# Side-chain preferences of a minibinder against a fungal HCP-like protein

The surface covered by the binder on the HCP-like protein from Fungi incertae sedis comprised a short loop, neighbouring helices bearing aromatic and aliphatic side chains, and a pair of lysines. The 76-residue minibinder met it mainly through its third helix. All structures and binding outcomes described here came from computation, and none was measured.

Target sequence: MCALQSAASLPCSIARSTISDQQTDQQTDQHVQSGIHYHELGQLEKATHCFRLASKEGCPIGMFLYGISLRHGWGCKSNTSLAFQYLQTAAEHAVKDLLHGDEYELASKDELIMAIYELGVSFQQGWGVTKSKETAFYYFEIAANLGDCDAMNDLAFCYVHGHGVKKNIYKAAHYYRLAAKQGQGQIGNSWIWKEKYDMVDNPNWDK

Starting binder sequence: QMNPLNKFLFENGGDENSIYGWFKQAYDEIREEAAASGSSSEDEEDELEIKLEALGLLSFKAMSPESQKEVIKAIQ

Co-folded model of the target and the binder:
Amino acid sequence: MCALQSAASLPCSIARSTISDQQTDQQTDQHVQSGIHYHELGQLEKATHCFRLASKEGCPIGMFLYGISLRHGWGCKSNTSLAFQYLQTAAEHAVKDLLHGDEYELASKDELIMAIYELGVSFQQGWGVTKSKETAFYYFEIAANLGDCDAMNDLAFCYVHGHGVKKNIYKAAHYYRLAAKQGQGQIGNSWIWKEKYDMVDNPNWDK
Amino acid sequence: QMNPLNKFLFENGGDENSIYGWFKQAYDEIREEAAASGSSSEDEEDELEIKLEALGLLSFKAMSPESQKEVIKAIQ
Repeated sequence: MCALQSAASLPCSIARSTISDQQTDQQTDQHVQSGIHYHELGQLEKATHCFRLASKEGCPIGMFLYGISLRHGWGCKSNTSLAFQYLQTAAEHAVKDLLHGDEYELASKDELIMAIYELGVSFQQGWGVTKSKETAFYYFEIAANLGDCDAMNDLAFCYVHGHGVKKNIYKAAHYYRLAAKQGQGQIGNSWIWKEKYDMVDNPNWDK
Repeated sequence: QMNPLNKFLFENGGDENSIYGWFKQAYDEIREEAAASGSSSEDEEDELEIKLEALGLLSFKAMSPESQKEVIKAIQ
């Protein structure tokens, strides 16, 4: 496993999801915004404090960001077990918001996808849970089919190496190409563009 | 023929105590193993290419964010 060392960097998917007019209440949105700002300045303790405040107000983005901060020990003592609980709670709130209302619909979908992907990462790495390649594959498959490009790339990696699934190079190329077409391709992944893999772009190619 | 990432990593592999050196050593070992096996099928050549490109990607992901940015700039 490659330990992602970007210790002070928020995941790209988080940055993408927090740029638009995401619809949280004004108080919670301010805490998330402030936390992101402090994080960009390298003031990790202040950033994590803001994410904790947003989490206490029930903001799923705040729960998610606090969970990631706990996982990596950003501005706090690392606690992977607690991190997993916050990520799980963020996903639960996002599902609840999706079931209850139109005003949270878009934000809840994005938060759910991010949380599902990060639960997969937790099982892949054994962060706060017992490592399980099968469970990681399951979560990556869900998140990828909901449109998460990081999940597409990780799902493809599972297919290359048989992690939680039988090896399938054609499915790997399929998901790597899906991510790449959205501008989120893996650097150095030239093999996926060989002509023999063009068939994976056809509808129902695997049926 | 090496993709741009693997080419850059390999060319900077002279320092055995760096991630570039680790990559170069692993790259050479994988190539030597494949040559010793006598593999000649197209599928086996494709599997070798995939394995070598995965090595480059893993090496890249092991770098600091600063190093990753420099690598991306260098191979664009």

## Helix 3 and the binder's N-terminus

The double swap E49Q/L57W, in helix 3, gave a predicted gain over the starting design and was carried forward. Binder E49 had formed a salt bridge with target K194, whereas Q49 hydrogen-bonded to that lysine and lay against W191. Binder L57 had touched only target Q186, but the larger tryptophan also reached F157 and I187. The added nonpolar contact may have outweighed the loss of the salt bridge and of a hydrogen bond from binder K61 to Q186, although neither swap was isolated.

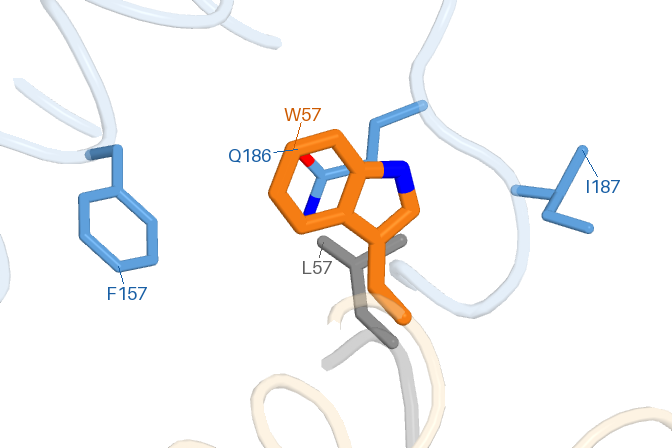
L57W beside target F157, Q186 and I187, with the old side chain in gray, the new one in orange and target residues in blue. These views use one predicted model apiece and draw its polar contacts as dashes; the discussion ignores those that don't recur across predictions.

L5I, in helix 1, was expected to reduce affinity relative to the best design so far and was not kept. Leucine had rested on target I187 and G188, while isoleucine reached only I187, and binder L58 lost its contact with target F157. Branching closer to the backbone probably suited this loop less well.

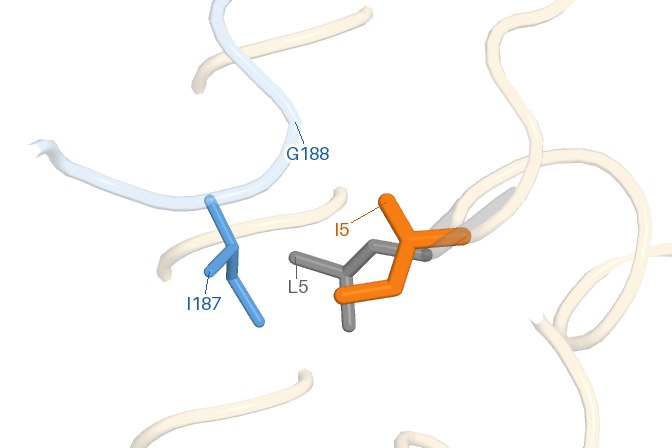
L5I next to target I187 and G188.

For the helix 3 mutant D43V/W57S, the predicted loss was large, and both swaps were dropped. No reliable binding pose emerged. Valine could not reproduce the salt bridge from binder D43 to target K196, and serine lacked the ring that had covered target F157, Q186 and I187, but this mutant could not separate the two effects.

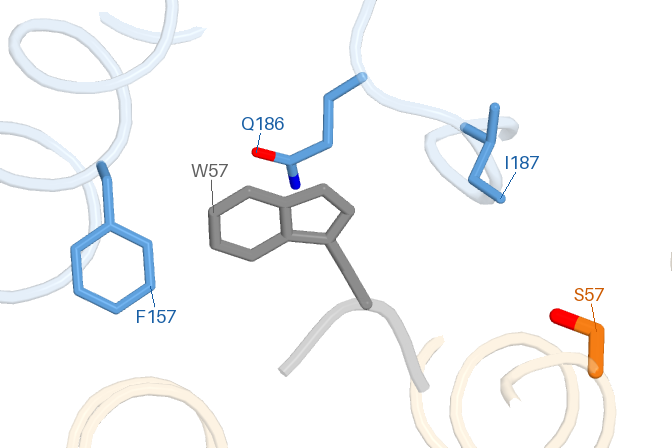
W57S near target F157, Q186 and I187, with the mutant laid onto the earlier design's pose.

N3M, in the binder's N-terminal loop, produced a large predicted loss and was rejected. Asparagine had sat against target G188 and hydrogen-bonded to its backbone; with methionine, the binder could not be placed with confidence. A methionine side chain has no amide to pair with an exposed backbone, which suggested that this hydrogen bond helped to anchor the binder.

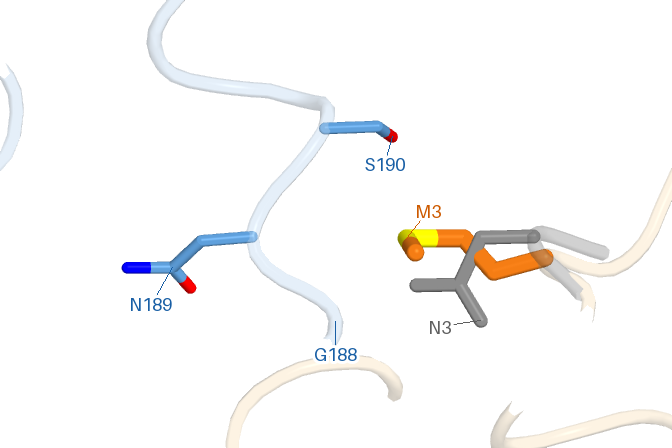
N3M beside target G188, N189 and S190.

## The middle of helix 3 and the outlying helices

With I50Y/A54Q, the outcome was a predicted loss, and the pair was set aside. Binder I50 had fitted against target I169 and W191. Tyrosine kept W191 but exchanged I169 for V160 and H161, hydrogen-bonding to the histidine, while binder position 54 went from grazing H161 to grazing Q186. The pose shifted: binder E42 replaced D43 as the partner of target K196, binder I72 met target I187, and binder L58 left target F157. The two larger side chains may have been too bulky for the original arrangement.

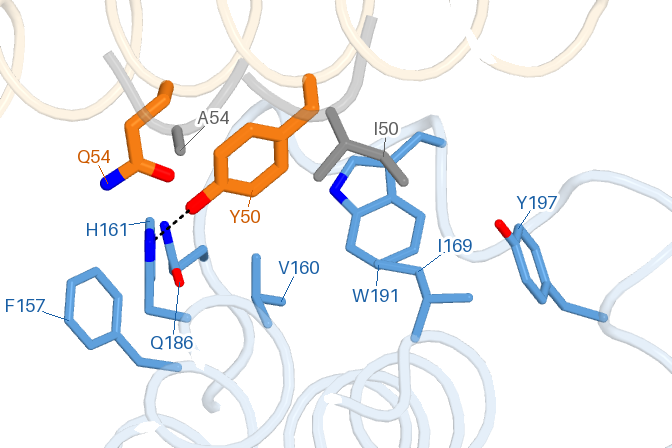
I50Y/A54Q among target F157, V160, H161, I169, Q186 and W191.

S67E, in helix 4, left predicted affinity essentially unchanged and was not adopted. Neither serine nor glutamate made a lasting contact with the target, so the added charge apparently had no partner.

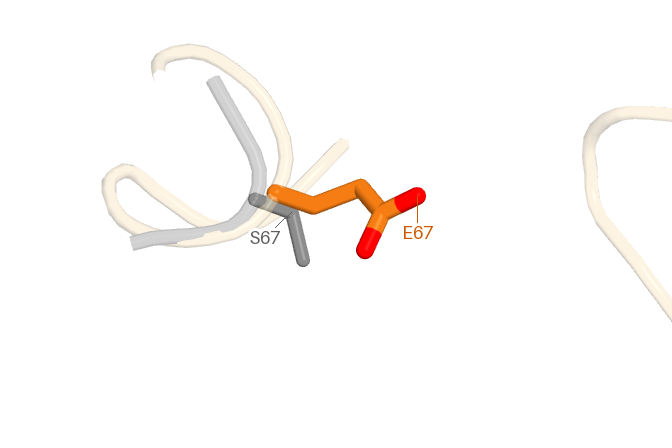
S67E, with no target residue close enough to be drawn.

The mutant L5F/W22F/E53I/A54G was expected to reduce affinity sharply and was discarded. It had no dependable pose. Binder E53 had hydrogen-bonded to the backbone of target S190 and W191, which an isoleucine side chain cannot do, and glycine at position 54 could have loosened helix 3. Binder L5 had also lain on the target loop, whereas W22, in helix 2, had only brushed target M1 and L4. Losing the glutamate was a plausible cause, though not an isolated one.

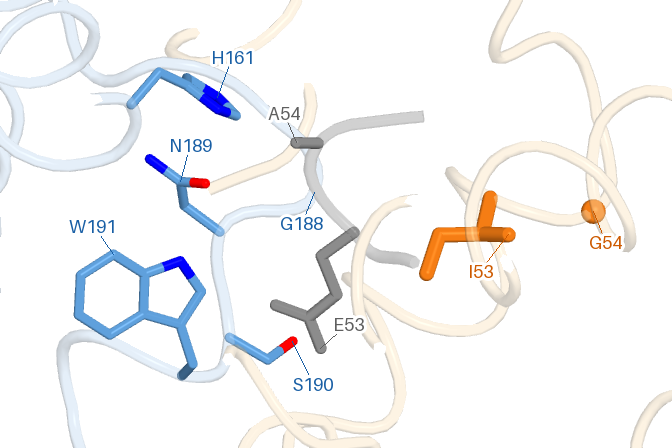
E53I/A54G near target H161, S190 and W191, with the mutant laid onto the earlier design's pose.

A54T on its own brought a predicted gain and joined Q49 and W57 in the best design so far. Alanine had scarcely reached target H161, while threonine settled against both H161 and F157. A modest increase in size appeared to fill the space beside these two rings.

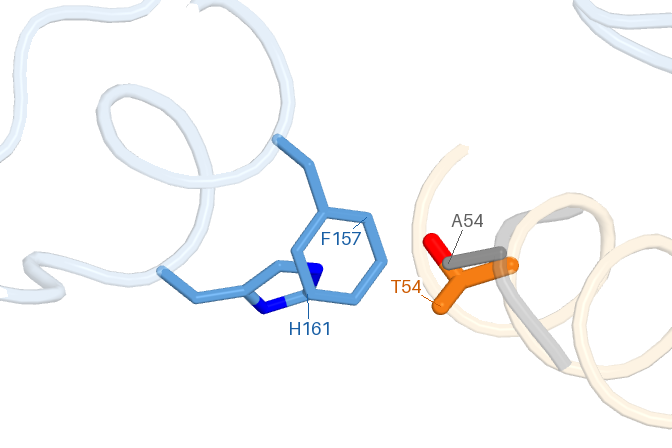
A54T beside target F157 and H161.

N3Y/T54Y/F60L/P65M led to a large predicted loss and went no further. Binder Y3 gave up the hydrogen bond to target G188 and only skimmed S190, and binder Y54 kept target F157 but not H161. Binder L60 still lay on target I187, but M65, in helix 4, lost the proline's contact with target A7. Other contacts along helix 3 were also rearranged. Given the result for N3M, removal of the asparagine probably contributed.

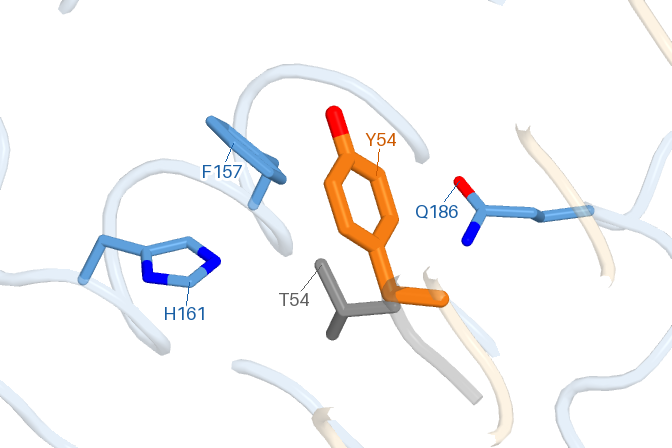
T54Y near target F157, H161 and Q186.

## The C-terminal half of helix 3

W57S alone made no appreciable difference to predicted affinity, and tryptophan was retained. In this background W57 had contacted target Q186 and I187 and hydrogen-bonded to Q186. Serine stayed against Q186 and bonded to the backbone of I187, perhaps offsetting the packing lost by binder N3 and T54. The large ring was thus dispensable here, which pointed to D43V as the likelier source of the loss in D43V/W57S, although that mutant had lacked T54.

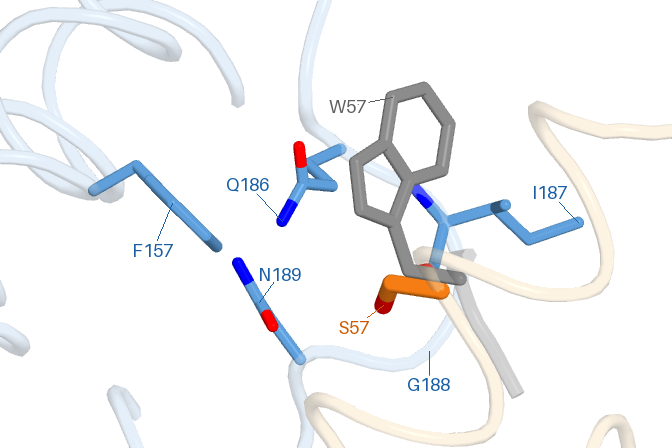
W57S beside target F157, Q186, I187, G188 and N189.

A62G was predicted to be roughly neutral and was not carried forward. Alanine had made only a glancing contact with target L4, and glycine made no persistent one, consistent with a position at the margin of the interface.

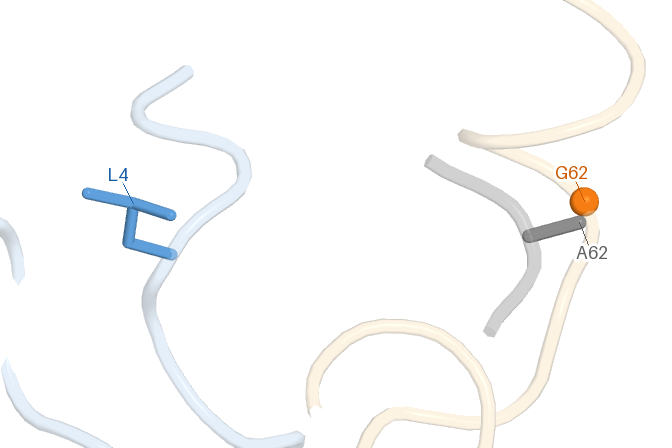
A62G near target L4.

The swaps E53K/W57Y/L58P/A62L were expected to reduce affinity greatly, and none was kept. The binder could not be positioned reliably. Lysine reversed the charge of binder E53 and could not accept hydrogen bonds from the backbone of target S190 and W191. Proline replaced binder L58, a partner of target F157, and probably distorted the helix. Either might have sufficed, while positions 57 and 62 had each tolerated a different swap.

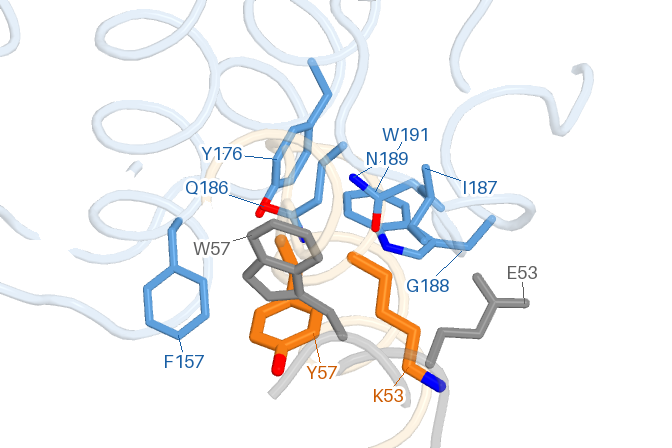
E53K/W57Y near target F157, Q186, I187 and W191, with the mutant laid onto the earlier design's pose.

## The supporting helices and the surface around target W191

F10Y/W22K/I30L/S67E was expected to enhance affinity and became the best design so far. These positions, in helices 1, 2 and 4, had no stable contact with the target before or after the swaps. Elsewhere, binder Q49 gained a hydrogen bond to target S190, and binder E66 came to rest on target A7. The effect was presumably indirect, but the contacts did not explain how it arose or which swap mattered; S67E alone had been neutral.

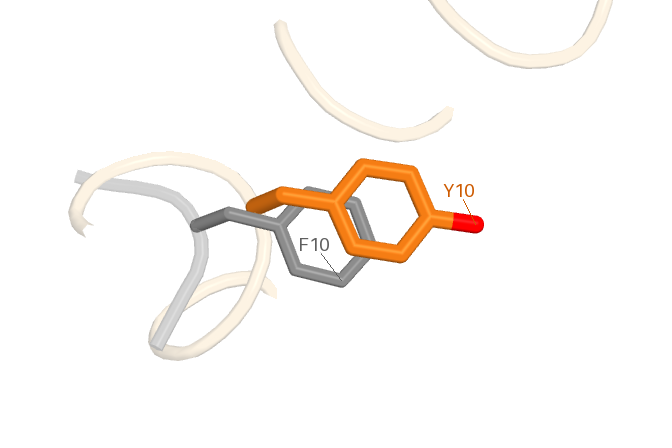
F10Y, with no target residue near enough to be drawn.

D43E/E53D resulted in a predicted loss and was not retained. Binder E43 no longer formed the salt bridge with target K196. Binder D53 kept the backbone hydrogen bonds to target S190 and W191, but lost a further bond to S190 and leaned on G188 instead. The bond from binder Q49 to target K194 also disappeared. Since both charges were conserved, side-chain length seemed to matter at one or both positions.

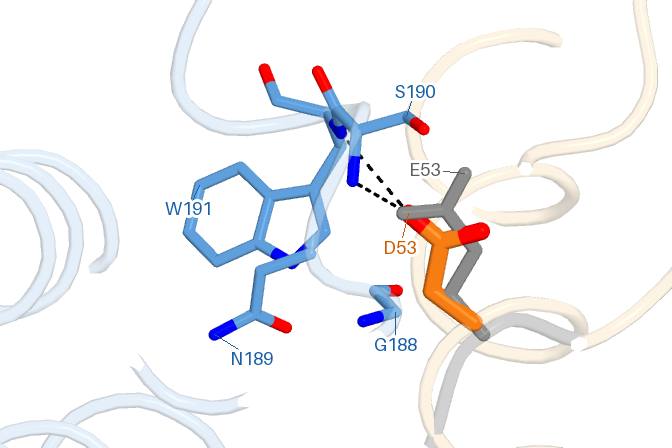
E53D beside target G188, N189, S190 and W191.

For Q49F/I50V/L58M/F60Y, all in helix 3, a loss was predicted, so the best design so far stood. Binder F49 lay against target W191 and K194 without glutamine's hydrogen bonds, and the shorter V50 no longer reached target I169. Binder M58 and Y60 kept their predecessors' partners, but T54 and W57 both parted from target F157. The missing polar bonds and looser packing may each have contributed.

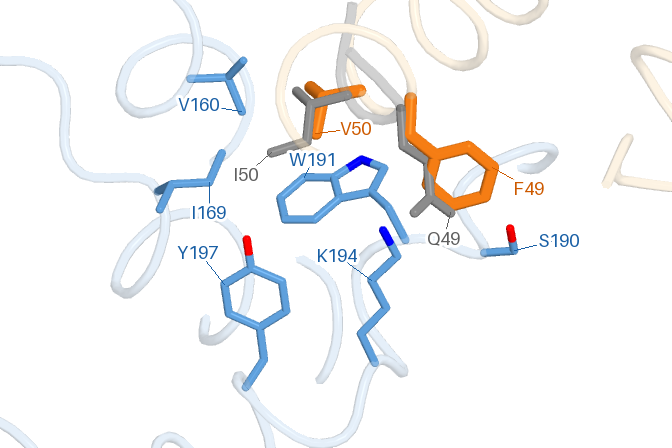
Q49F/I50V among target I169, S190, W191 and K194.

## The interface as a whole

The best design overall carried F10Y/W22K/I30L/E49Q/A54T/L57W/S67E. It showed a large predicted gain over the start, and its interface was modelled with confidence.

Final binder sequence: QMNPLNKFLYENGGDENSIYGKFKQAYDELREEAAASGSSSEDEEDELQIKLETLGWLSFKAMSPEEQKEVIKAIQ

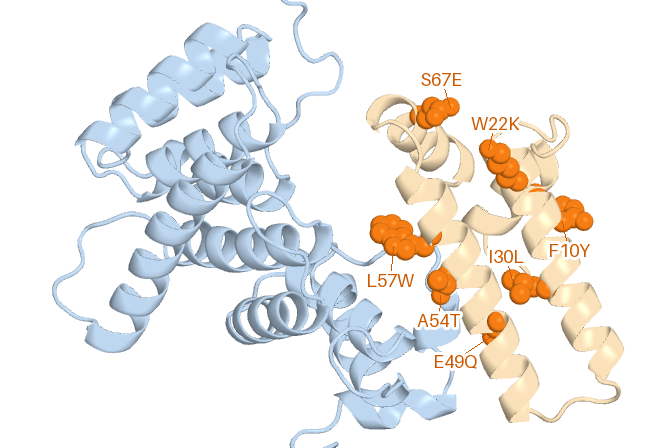
The whole final complex, with the target in pale blue, the binder in pale orange and the side chains that differ from the start as orange spheres.

The predictions favored a binder that gripped the target's backbone with polar side chains: asparagine at position 3 for target G188, and glutamate at 53 for target S190 and W191. Binder D43 and D46 supplied negative charge for target K194 and K196, supported by hydrogen bonds from binder Q49.

Around these anchors, the favored packing placed binder I50 on target I169 and W191, a compact T54 on target F157 and H161, and binder L58 on F157. Binder L5, F60 and I75 surrounded target I187, while position 57 accepted either tryptophan or serine. The predictions argued most directly against methionine at 3 and isoleucine at 5. On the less certain evidence of combined swaps, they also disfavored altering the acids at 43 and 53, crowding positions 50 and 54, and putting proline or glycine in the middle of helix 3.